# Contacts between a helical minibinder and a tetratricopeptide repeat protein

The target is a tetratricopeptide repeat protein from an uncultured *Acetatifactor* species, possibly one domain of a longer chain. The binder is a 92-residue helical minibinder.

Target sequence: MAGRLEEACAEAKEALRLDAEDINVLTMAGDLFSQTGECEKALSCWDRAYANDSTQISCLFSKAELYASMGRTEEAIGQYEEILAWLEGQGYNMELEGAHPRRRIQELRGEGCVPHSVQEIFPPIQAI

Starting binder sequence: KDKDKDKDKDKDRRRGRRGRLMSADIAYQFSKQVFKYIIRESDDEEIRKEVYKLIRRIRELASSKEKNSEEVQEEAQEIFERLVEIMDRVAQ

Computed backbone of the complex, before any changes:
């Protein structure tokens, strides 16, 4: 419900005031800001978290999906392309590890018949 | 001699996929994204039951104090591979 989410966001804002550099605080705040529709704040949090620790690859996924939900398709594709470049730079097997980013790029380009609503496609998994 | 059968059990090594194992943390990060995709694309109760078990297991592996062991990394990678297989099935 909105009350719990608003309370969580207020907690995230206070945590950011106390430690704006903590990666765990940044990723949590980014996730919460995205759920409240504070999209620019969410993007800023994830950018900062990833800049401080490039092993936080989930931040790039989060940005990609937020861009997609906003209809900023080219920016979403760009983030998935960055994830693919990250995988290659780390020396991972691109066939397996890259399967999901490549699929999302195809879908974002309209090569798959998938609904455009992010709420219908990619719900938050926080409570499972 | 049964050495050939033992090598067949190690299918991870057959394809050269073992150039680098993902850490359990990284595998968990990728698995969460594949999990979200599957849950949205499928209402099949058997599929959903399986992927919920898989995501909980890899979360446990990524949280364990043994998360950097080869055994944990191998199990995490197997879970991720299974999730990708399921994603490919539901994404048709």
């Amino acid at each position: 419900m909105a009350g719990r989410l608003e309370e969580a966001c207020a907690e995230a804002k206070e945590a950011l005031r106390l430690d704006a550099e903590d990666i765990n605080v940044l990723t949590m705040a980014g996730d919460l800001f995205s759920q409240t529709g504070e999209c620019e704040k969410a993007l800023s949090c994830w950018d900062r978290a990833y800049a401080n620790d490039s092993t936080q690859i989930s931040c790039l996924f989060s940005k990609a999906e937020l861009y997609a939900s906003m209809g900023r398709t080219e920016e979403a594709i760009g983030q998935y392309e960055e994830i693919l470049a990250w995988l290659e730079g780390q020396g991972y097997n691109m066939e397996l590890e890259g399967a999901h980013p490549r699929r999302r790029i195809q879908e974002l380009r309209g090569e798959g018949c998938v609904p455009h609503s992010v709420q219908e496609i990619f719900p938050p998994i926080q409570a499972i | 001699k049964d050495k050939d059968k033992d090598k067949d059990k190690d299918k991870d090594r057959r394809r050269g996929r073992r150039g680098r194992l993902m850490s359990a943390d990284i595998a968990y990060q990728f698995s969460k994204q594949v999990f979200k995709y599957i849950i949205r694309e499928s209402d099949d109760e058997e599929i959903r039951k399986e992927v919920y078990k898989l995501i909980r297991r890899i979360r446990e592996l990524a949280s364990s104090k043994e998360k950097n062991s080869e055994e944990v990394q191998e199990e995490a990678q197997e879970i991720f591979e299974r999730l990708v297989e399921i994603m490919d099935r539901v994404a048709q």

All structures and outcomes here are computed, not measured: they are what a structure prediction model expects, and real binding may differ.

## The site and the starting contacts

The site has a greasy part and a charged part. Target residues Ile57, Phe61, Ile83, Trp86 and Leu87 form a hydrophobic patch, with Tyr92, Leu96 and Glu97 nearby. Elsewhere, His100, Arg103, Arg104 and Glu107 make a polar, mostly charged surface, and Phe122, Ile125 and Ile128 add hydrophobic contacts near the target's C-terminus.

The binder's helix 2 supplies most of the interface. Its Phe30 sits on the hydrophobic patch, its Gln29 hydrogen-bonds to the backbone of target residues Thr55, Ile57 and Ser58, and its Tyr37 meets the charged surface. The loop before helix 2 reaches Gln90 and Tyr92 through Arg20, while helix 4 covers Leu96, Glu97 and Arg103. Each design below is compared with the reference, the best design up to that point.

## Along helix 2

The first design combines the swaps Tyr37His and Glu41Lys, and it is less likely to bind, by the model. In the reference, binder Tyr37 touches target His100, Arg103, Arg104 and Glu107 and hydrogen-bonds to Glu107. His37 keeps only His100. Lys41 comes only loosely near Glu107, where Glu41 had no steady partner. The smaller histidine probably covers too little of the charged surface, though the two swaps are not separated. The reference stays as it is.

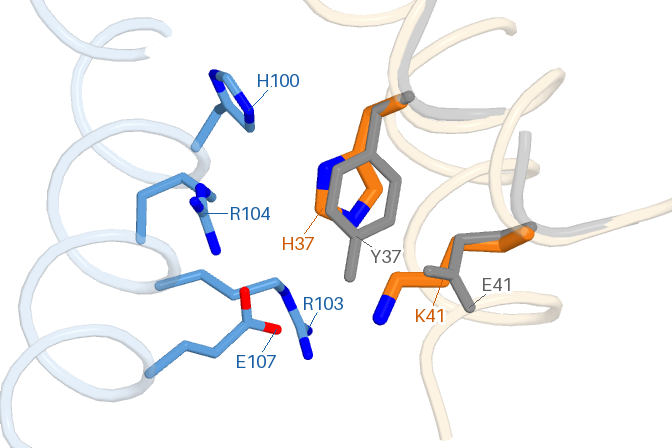
Close-up of Tyr37His and Glu41Lys near target residues His100, Arg103, Arg104 and Glu107, with the old side chains gray, the new ones orange and the target's residues blue, and the old binder laid onto the new pose. In every panel, a dashed line is a polar contact in that particular model; the text goes by what most predictions agree on, which may be fewer bonds.

The next design carries Ile26Glu in helix 2 and Met87Arg in helix 4. It is strongly disfavored by the calculation, and the reference is kept. Ile26 rests on target Trp86, and Met87 touches Ala99, His100 and Arg103. The model finds no placement it trusts for the new design, so its contacts cannot be read. A likely reason is charge: one swap puts an acid against an aromatic ring, and the other puts an arginine beside the target's own Arg103.

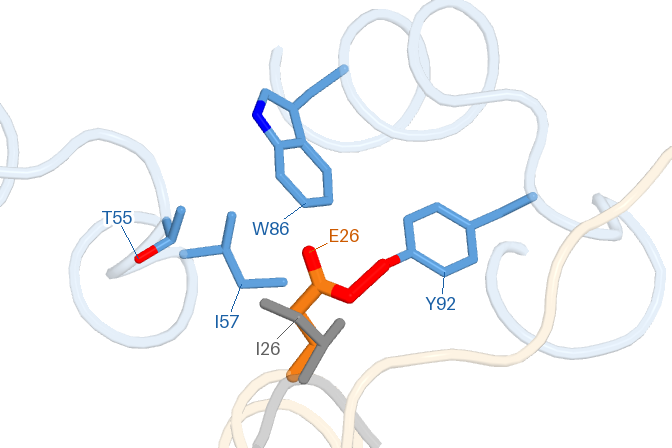
Close-up of Ile26Glu near target residues Thr55, Ile57, Trp86 and Tyr92.

Phe30Tyr and Arg40Tyr come together in the following design, whose predicted affinity falls sharply; the reference does not change. Phe30 covers target Ile57, Phe61, Ile83, Trp86 and Leu87. Tyr30 keeps only Phe61 from that set, adding Glu97 and a hydrogen bond to its backbone. Arg40 gives up its contacts with Glu120 and Ile121, and Tyr40 lies against His116 instead. The binder also shifts, and Gln29 loses its backbone hydrogen bonds. The tyrosine hydroxyl at position 30 may suit the greasy patch poorly, but Arg40Tyr could share the blame.

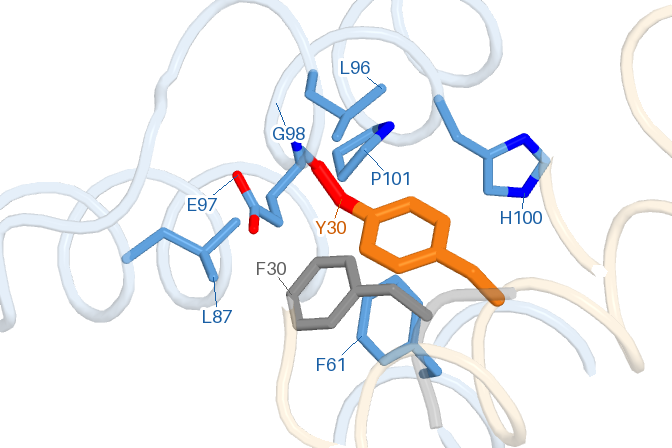
Close-up of Phe30Tyr near target residues Phe61, Leu87, Leu96, Glu97, Gly98, His100 and Pro101.

Ile26Phe and Phe30Leu move the aromatic ring from one position to the other. This design is less likely to bind, by the model, and is not carried forward. Phe26 gains target Ile57 and Tyr92 while keeping Trp86. Leu30 holds Ile57 and Phe61 and reaches Glu97, but loses Ile83, Trp86 and Leu87. The binder shifts, and contacts from Met22 to Tyr92 and from Val34 to His100 disappear. Perhaps the larger side chain at 26 and the smaller one at 30 together disturb the fit.

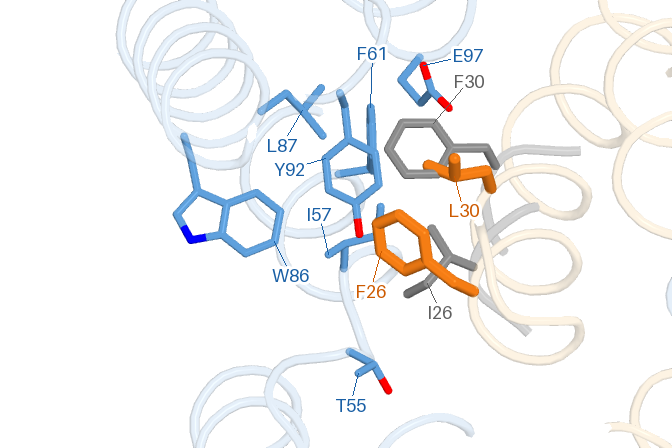
Close-up of Ile26Phe and Phe30Leu near target residues Thr55, Ile57, Phe61, Trp86, Leu87, Tyr92 and Glu97.

With Lys36Glu and Tyr37Arg, the design is far less likely to bind, by the model, so the reference stands. Before the change, Lys36 only grazes target Pro123, while Tyr37 has its broad contact with His100, Arg103, Arg104 and Glu107. Afterward the model offers no placement it trusts. Arg37 would bring positive charge toward Arg103 and Arg104, and that repulsion is a plausible cause, although Lys36Glu is changed too.

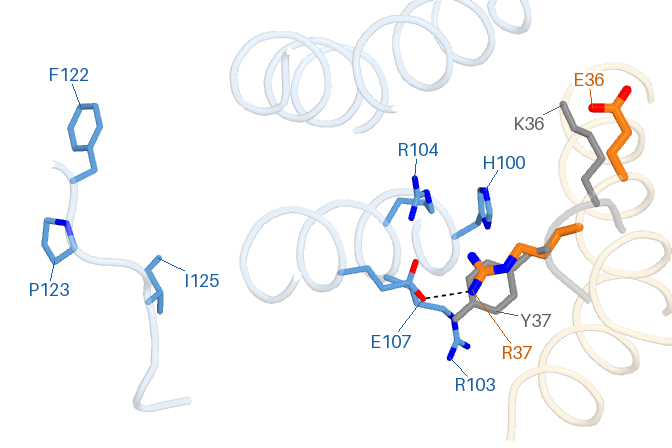
Close-up of Lys36Glu and Tyr37Arg near target residues His100, Arg103, Arg104, Glu107, Phe122, Pro123 and Ile125.

## The loop and helix 4

Gly19His in the loop and Gln77Arg in helix 4 make up the next design. It is favored by the calculation and becomes the new reference. Position 19 has no steady target contact before or after. Gln77 lies loosely near target Leu96 and Glu97, and Arg77 is modelled only loosely near Leu96. Elsewhere, Gln29 gains contact with Gln56. A positive charge in the neighborhood of Glu97 may help, but the contacts explain little of the gain.

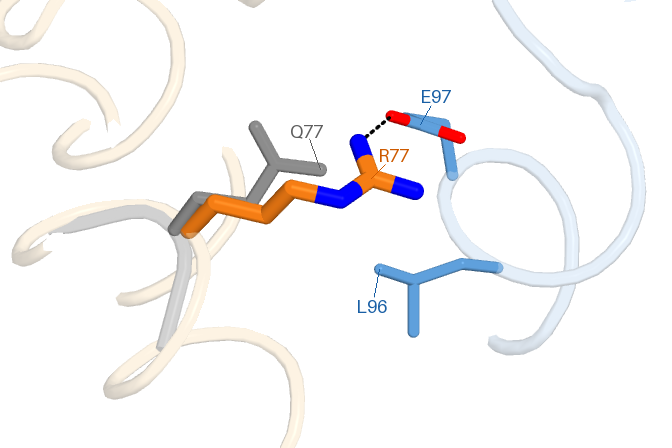
Close-up of Gln77Arg near target residues Leu96 and Glu97.

Starting from that reference, Arg20Thr and Arg77Asp are introduced together, and predicted affinity falls steeply; the design is dropped. Arg20 hydrogen-bonds to Gln90 and its backbone and rests on Tyr92, whereas Thr20 keeps only Tyr92. Asp77 sits close to Glu97, a residue of the same charge. The binder shifts, losing contact between Val34 and His100 and between Met87 and Arg103. Repulsion between Asp77 and Glu97 is a reasonable suspect, though the Arg20 swap is not ruled out.

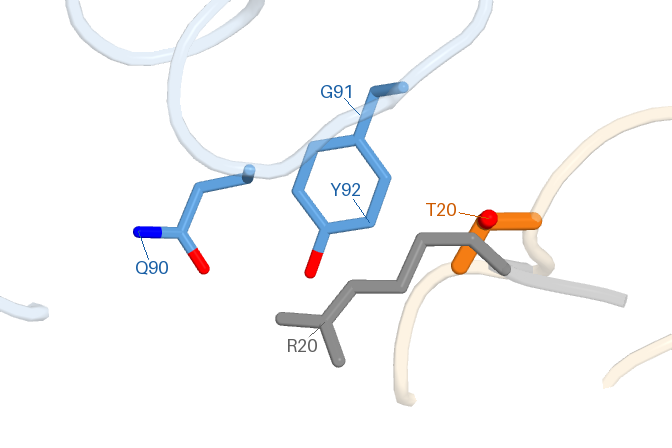
Close-up of Arg20Thr near target residues Gln90, Gly91 and Tyr92.

## The middle and far end of helix 2

Gln33Ala and Glu41Lys are paired in a design that is more likely to bind, by the model, and it replaces the reference. Ala33 still touches target Phe61, as Gln33 did, but without a polar group there. Glu41 lies loosely near Val114 and His116, while Lys41 forms a salt bridge with Glu107. That new attraction may account for some of the gain. The same lysine accompanied a poorer prediction beside Tyr37His, where it only came loosely near Glu107, so its benefit is not isolated.

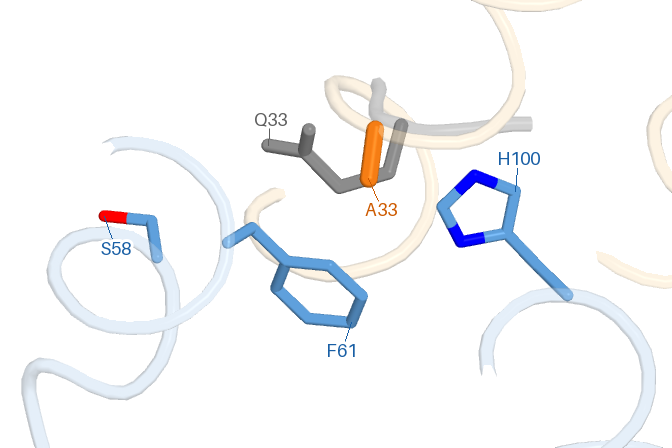
Close-up of Gln33Ala near target residues Ser58, Phe61 and His100.

## The loop, helix 3 and helix 4

Arg20Glu and Arg59Tyr give a design disfavored by the calculation, and the reference remains. Arg20 hydrogen-bonds to target Gln90 and rests on Tyr92; Glu20 has only a loose touch on Tyr92. In helix 3, Arg59 hydrogen-bonds to the backbone of Gln126, and Tyr59 merely comes near that residue. Loss of this polar contact at position 59 may contribute, but both swaps weaken contacts.

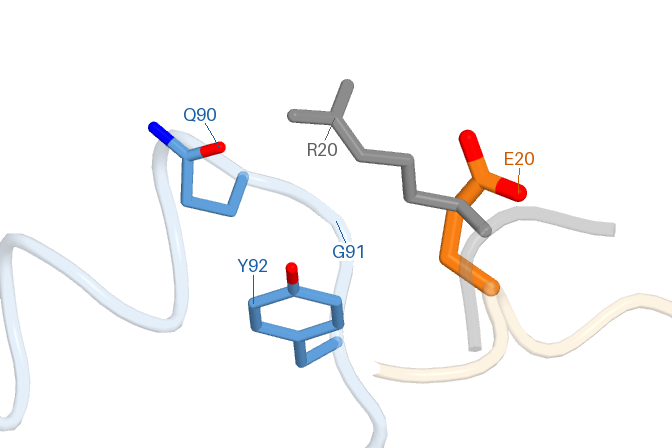
Close-up of Arg20Glu near target residues Gln90, Gly91 and Tyr92.

For Ile58Ala in helix 3 with Phe80Val in helix 4, predicted affinity drops by a large margin, so the reference is retained. Binder Ile58 has no steady target contact, and neither does Ala58. Phe80 lies against target Leu96 and Glu97, while Val80 reaches neither. Gln29 also loses its hydrogen bonds to the backbone of Thr55 and Ile57, although Lys36 gains a salt bridge with Asp31. The smaller valine probably leaves Leu96 less covered, but a part played by Ile58Ala cannot be excluded.

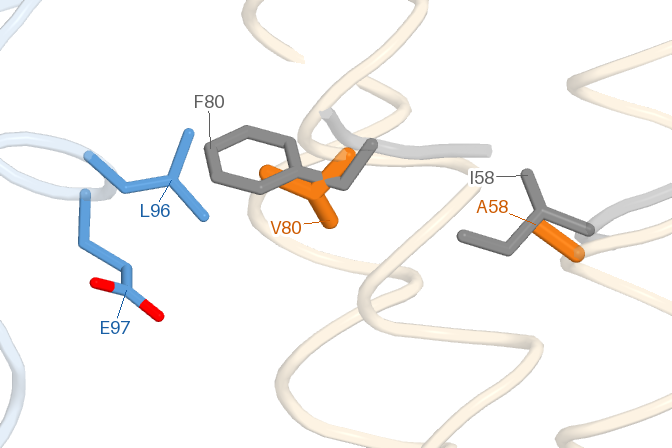
Close-up of Ile58Ala and Phe80Val near target residues Leu96 and Glu97.

Arg20Pro and Arg77Gln leave the prediction essentially level, and the reference is not replaced. Pro20 loses the hydrogen bond to Gln90 but touches Gly91 and Tyr92. At position 77, the salt bridge that Arg77 makes with Glu97 in the reference gives way to a hydrogen bond from Gln77 to the same residue. Uncharged glutamine can still satisfy Glu97, which may be why little changes.

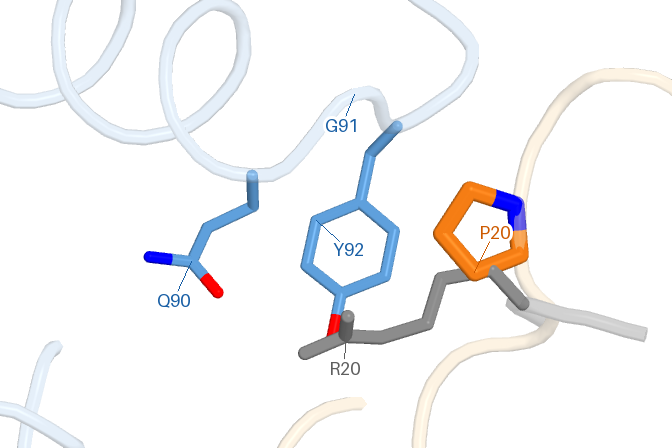
Close-up of Arg20Pro near target residues Gln90, Gly91 and Tyr92.

## Between the loop and the hydrophobic patch

Arg17Gln and Phe30Met produce no clear change in predicted affinity, and the reference stays in place. Position 17 has no steady target contact with either residue. Met30 keeps Ile57, Phe61 and Leu87, gains Glu97, and loses Ile83 and Trp86. Methionine is hydrophobic and flexible, so it may cover enough of the patch to stand in for phenylalanine.

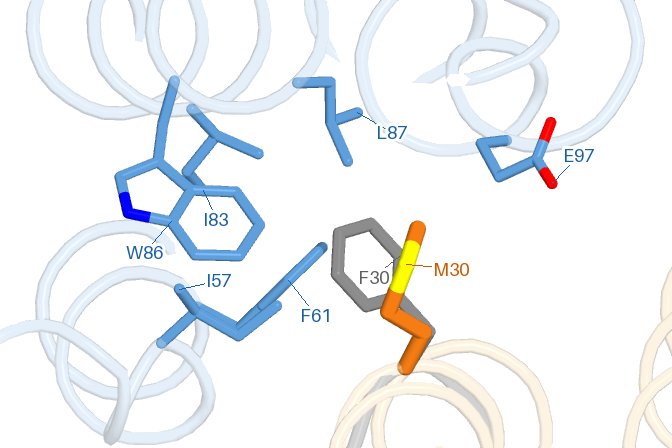
Close-up of Phe30Met near target residues Ile57, Phe61, Ile83, Trp86, Leu87 and Glu97.

Arg20Tyr and Arg59Tyr make a design less likely to bind, by the model, which is set aside. Tyr20 has no steady contact with the target, so the links to Gln90 and Tyr92 are gone. Tyr59 again comes only loosely near Gln126, without the backbone hydrogen bond of Arg59. A new salt bridge from Lys36 to Asp31 does not offset the decline. As before, the lost hydrogen bond at position 59 is a possible cause, not an isolated one.

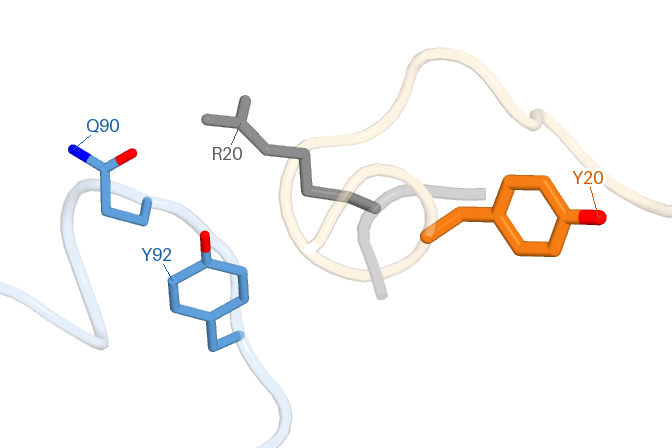
Close-up of Arg20Tyr near target residues Gln90 and Tyr92.

Arg20Pro returns with Glu85Asp in helix 4, and the calculation is nearly indifferent; the reference is unchanged. Pro20 still rests on Tyr92 but lacks the hydrogen bond to Gln90. Position 85 makes no steady target contact with either acid, and the swap preserves its charge. Contact with Tyr92 may be enough at position 20 when the residue is proline.

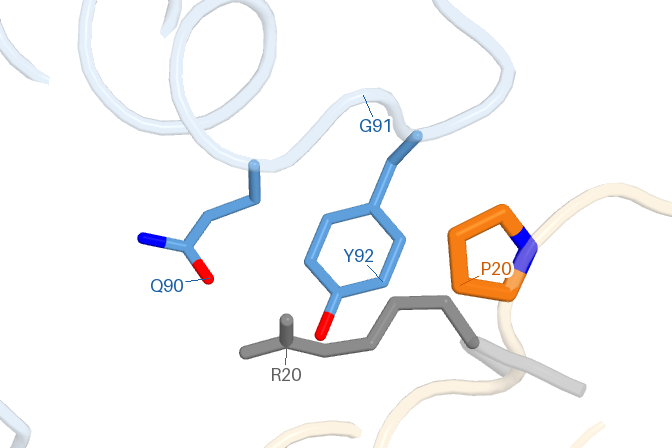
Close-up of Arg20Pro near target residues Gln90, Gly91 and Tyr92.

## The charged edge and the aromatic contacts

Arg40Gln in helix 2 and Glu81Thr in helix 4 yield a design about as likely to bind as the reference, by the model, so nothing is carried forward. Arg40 forms a salt bridge with target Glu65 and touches Glu120, but also lies close to the like-charged Arg104. Gln40 gives up these contacts and rests on His116. Thr81 keeps the contact with Leu96 that Glu81 had. At position 40, attraction and repulsion may roughly cancel, so losing both costs little.

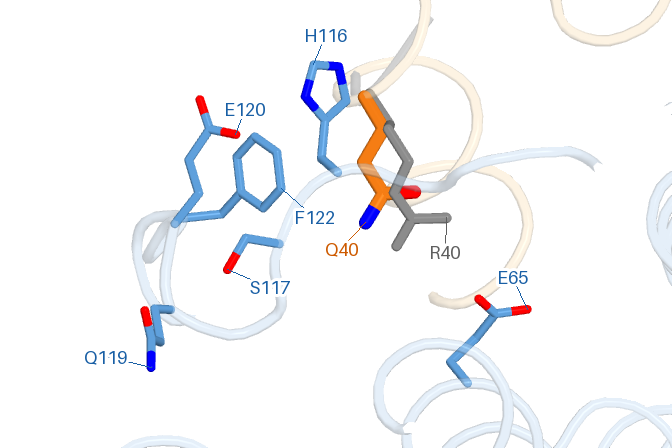
Close-up of Arg40Gln near target residues Glu65, His116, Ser117, Gln119, Glu120 and Phe122.

Phe30Trp and Lys36Met together are heavily disfavored by the calculation, and the reference holds. Trp30 keeps every patch contact of Phe30 and adds Glu97, including a hydrogen bond to its backbone. Met36 stays against Phe122, as Lys36 did. The listed contacts therefore do not explain the fall. The greater bulk of tryptophan may strain the fit, but this is only a guess, and Lys36Met may matter as well.

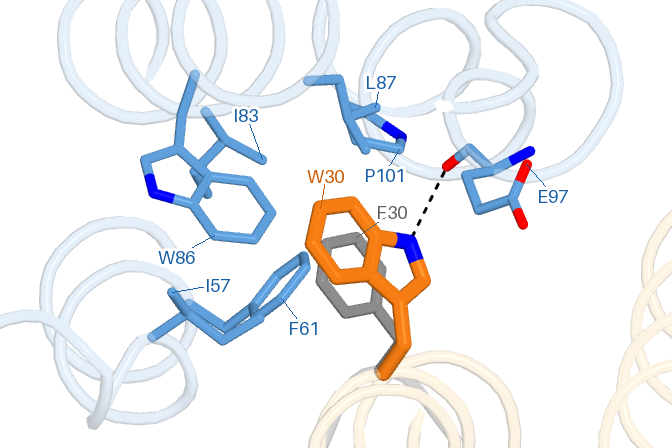
Close-up of Phe30Trp near target residues Ile57, Phe61, Ile83, Trp86, Leu87, Glu97 and Pro101.

## The complete interface

The best design overall is the reference that carries Gly19His, Gln33Ala, Glu41Lys and Gln77Arg. Its predicted affinity is far higher than that of the starting design, and the model is confident in its interface.

Final binder sequence: KDKDKDKDKDKDRRRGRRHRLMSADIAYQFSKAVFKYIIRKSDDEEIRKEVYKLIRRIRELASSKEKNSEEVQEEAREIFERLVEIMDRVAQ

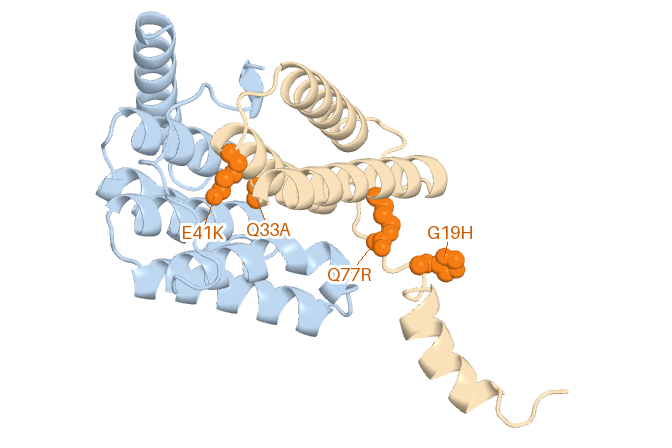
The whole final complex, with the target pale blue, the binder pale orange, and the side chains that differ from the start shown as orange spheres.

## What this target wants from a binder

The predictions favor a hydrophobic side chain of the right size at position 30, over target Ile57, Phe61 and Leu87. Phenylalanine serves well and methionine is tolerated, while the designs with tyrosine, leucine or tryptophan fare worse, each alongside a second swap. Isoleucine at 26, beside Trp86, and phenylalanine at 80, against Leu96, are also best kept on present evidence. Small, nonpolar alanine is compatible with position 33 near Phe61.

The charged surface favors matched partners. Tyr37 suits the mixed group of His100, Arg103, Arg104 and Glu107 better than histidine or arginine in the pairs tried. Lysine at 41 can pair with Glu107, and position 77 accepts arginine or glutamine near Glu97, whereas aspartate there accompanies a large predicted loss. Arg59 is worth keeping for its hydrogen bond to the backbone of Gln126, since both designs without it decline.

Some positions look more forgiving. Arginine or proline works at 20, but threonine, glutamate and tyrosine all appear in weaker predictions. Position 40 tolerates glutamine, though not clearly tyrosine. What the predictions advise against is acid beside Glu97 or Trp86, extra positive charge beside Arg103, and loss of hydrophobic cover on Leu96. Because every design changes two residues at once, these remain leads to test one swap at a time.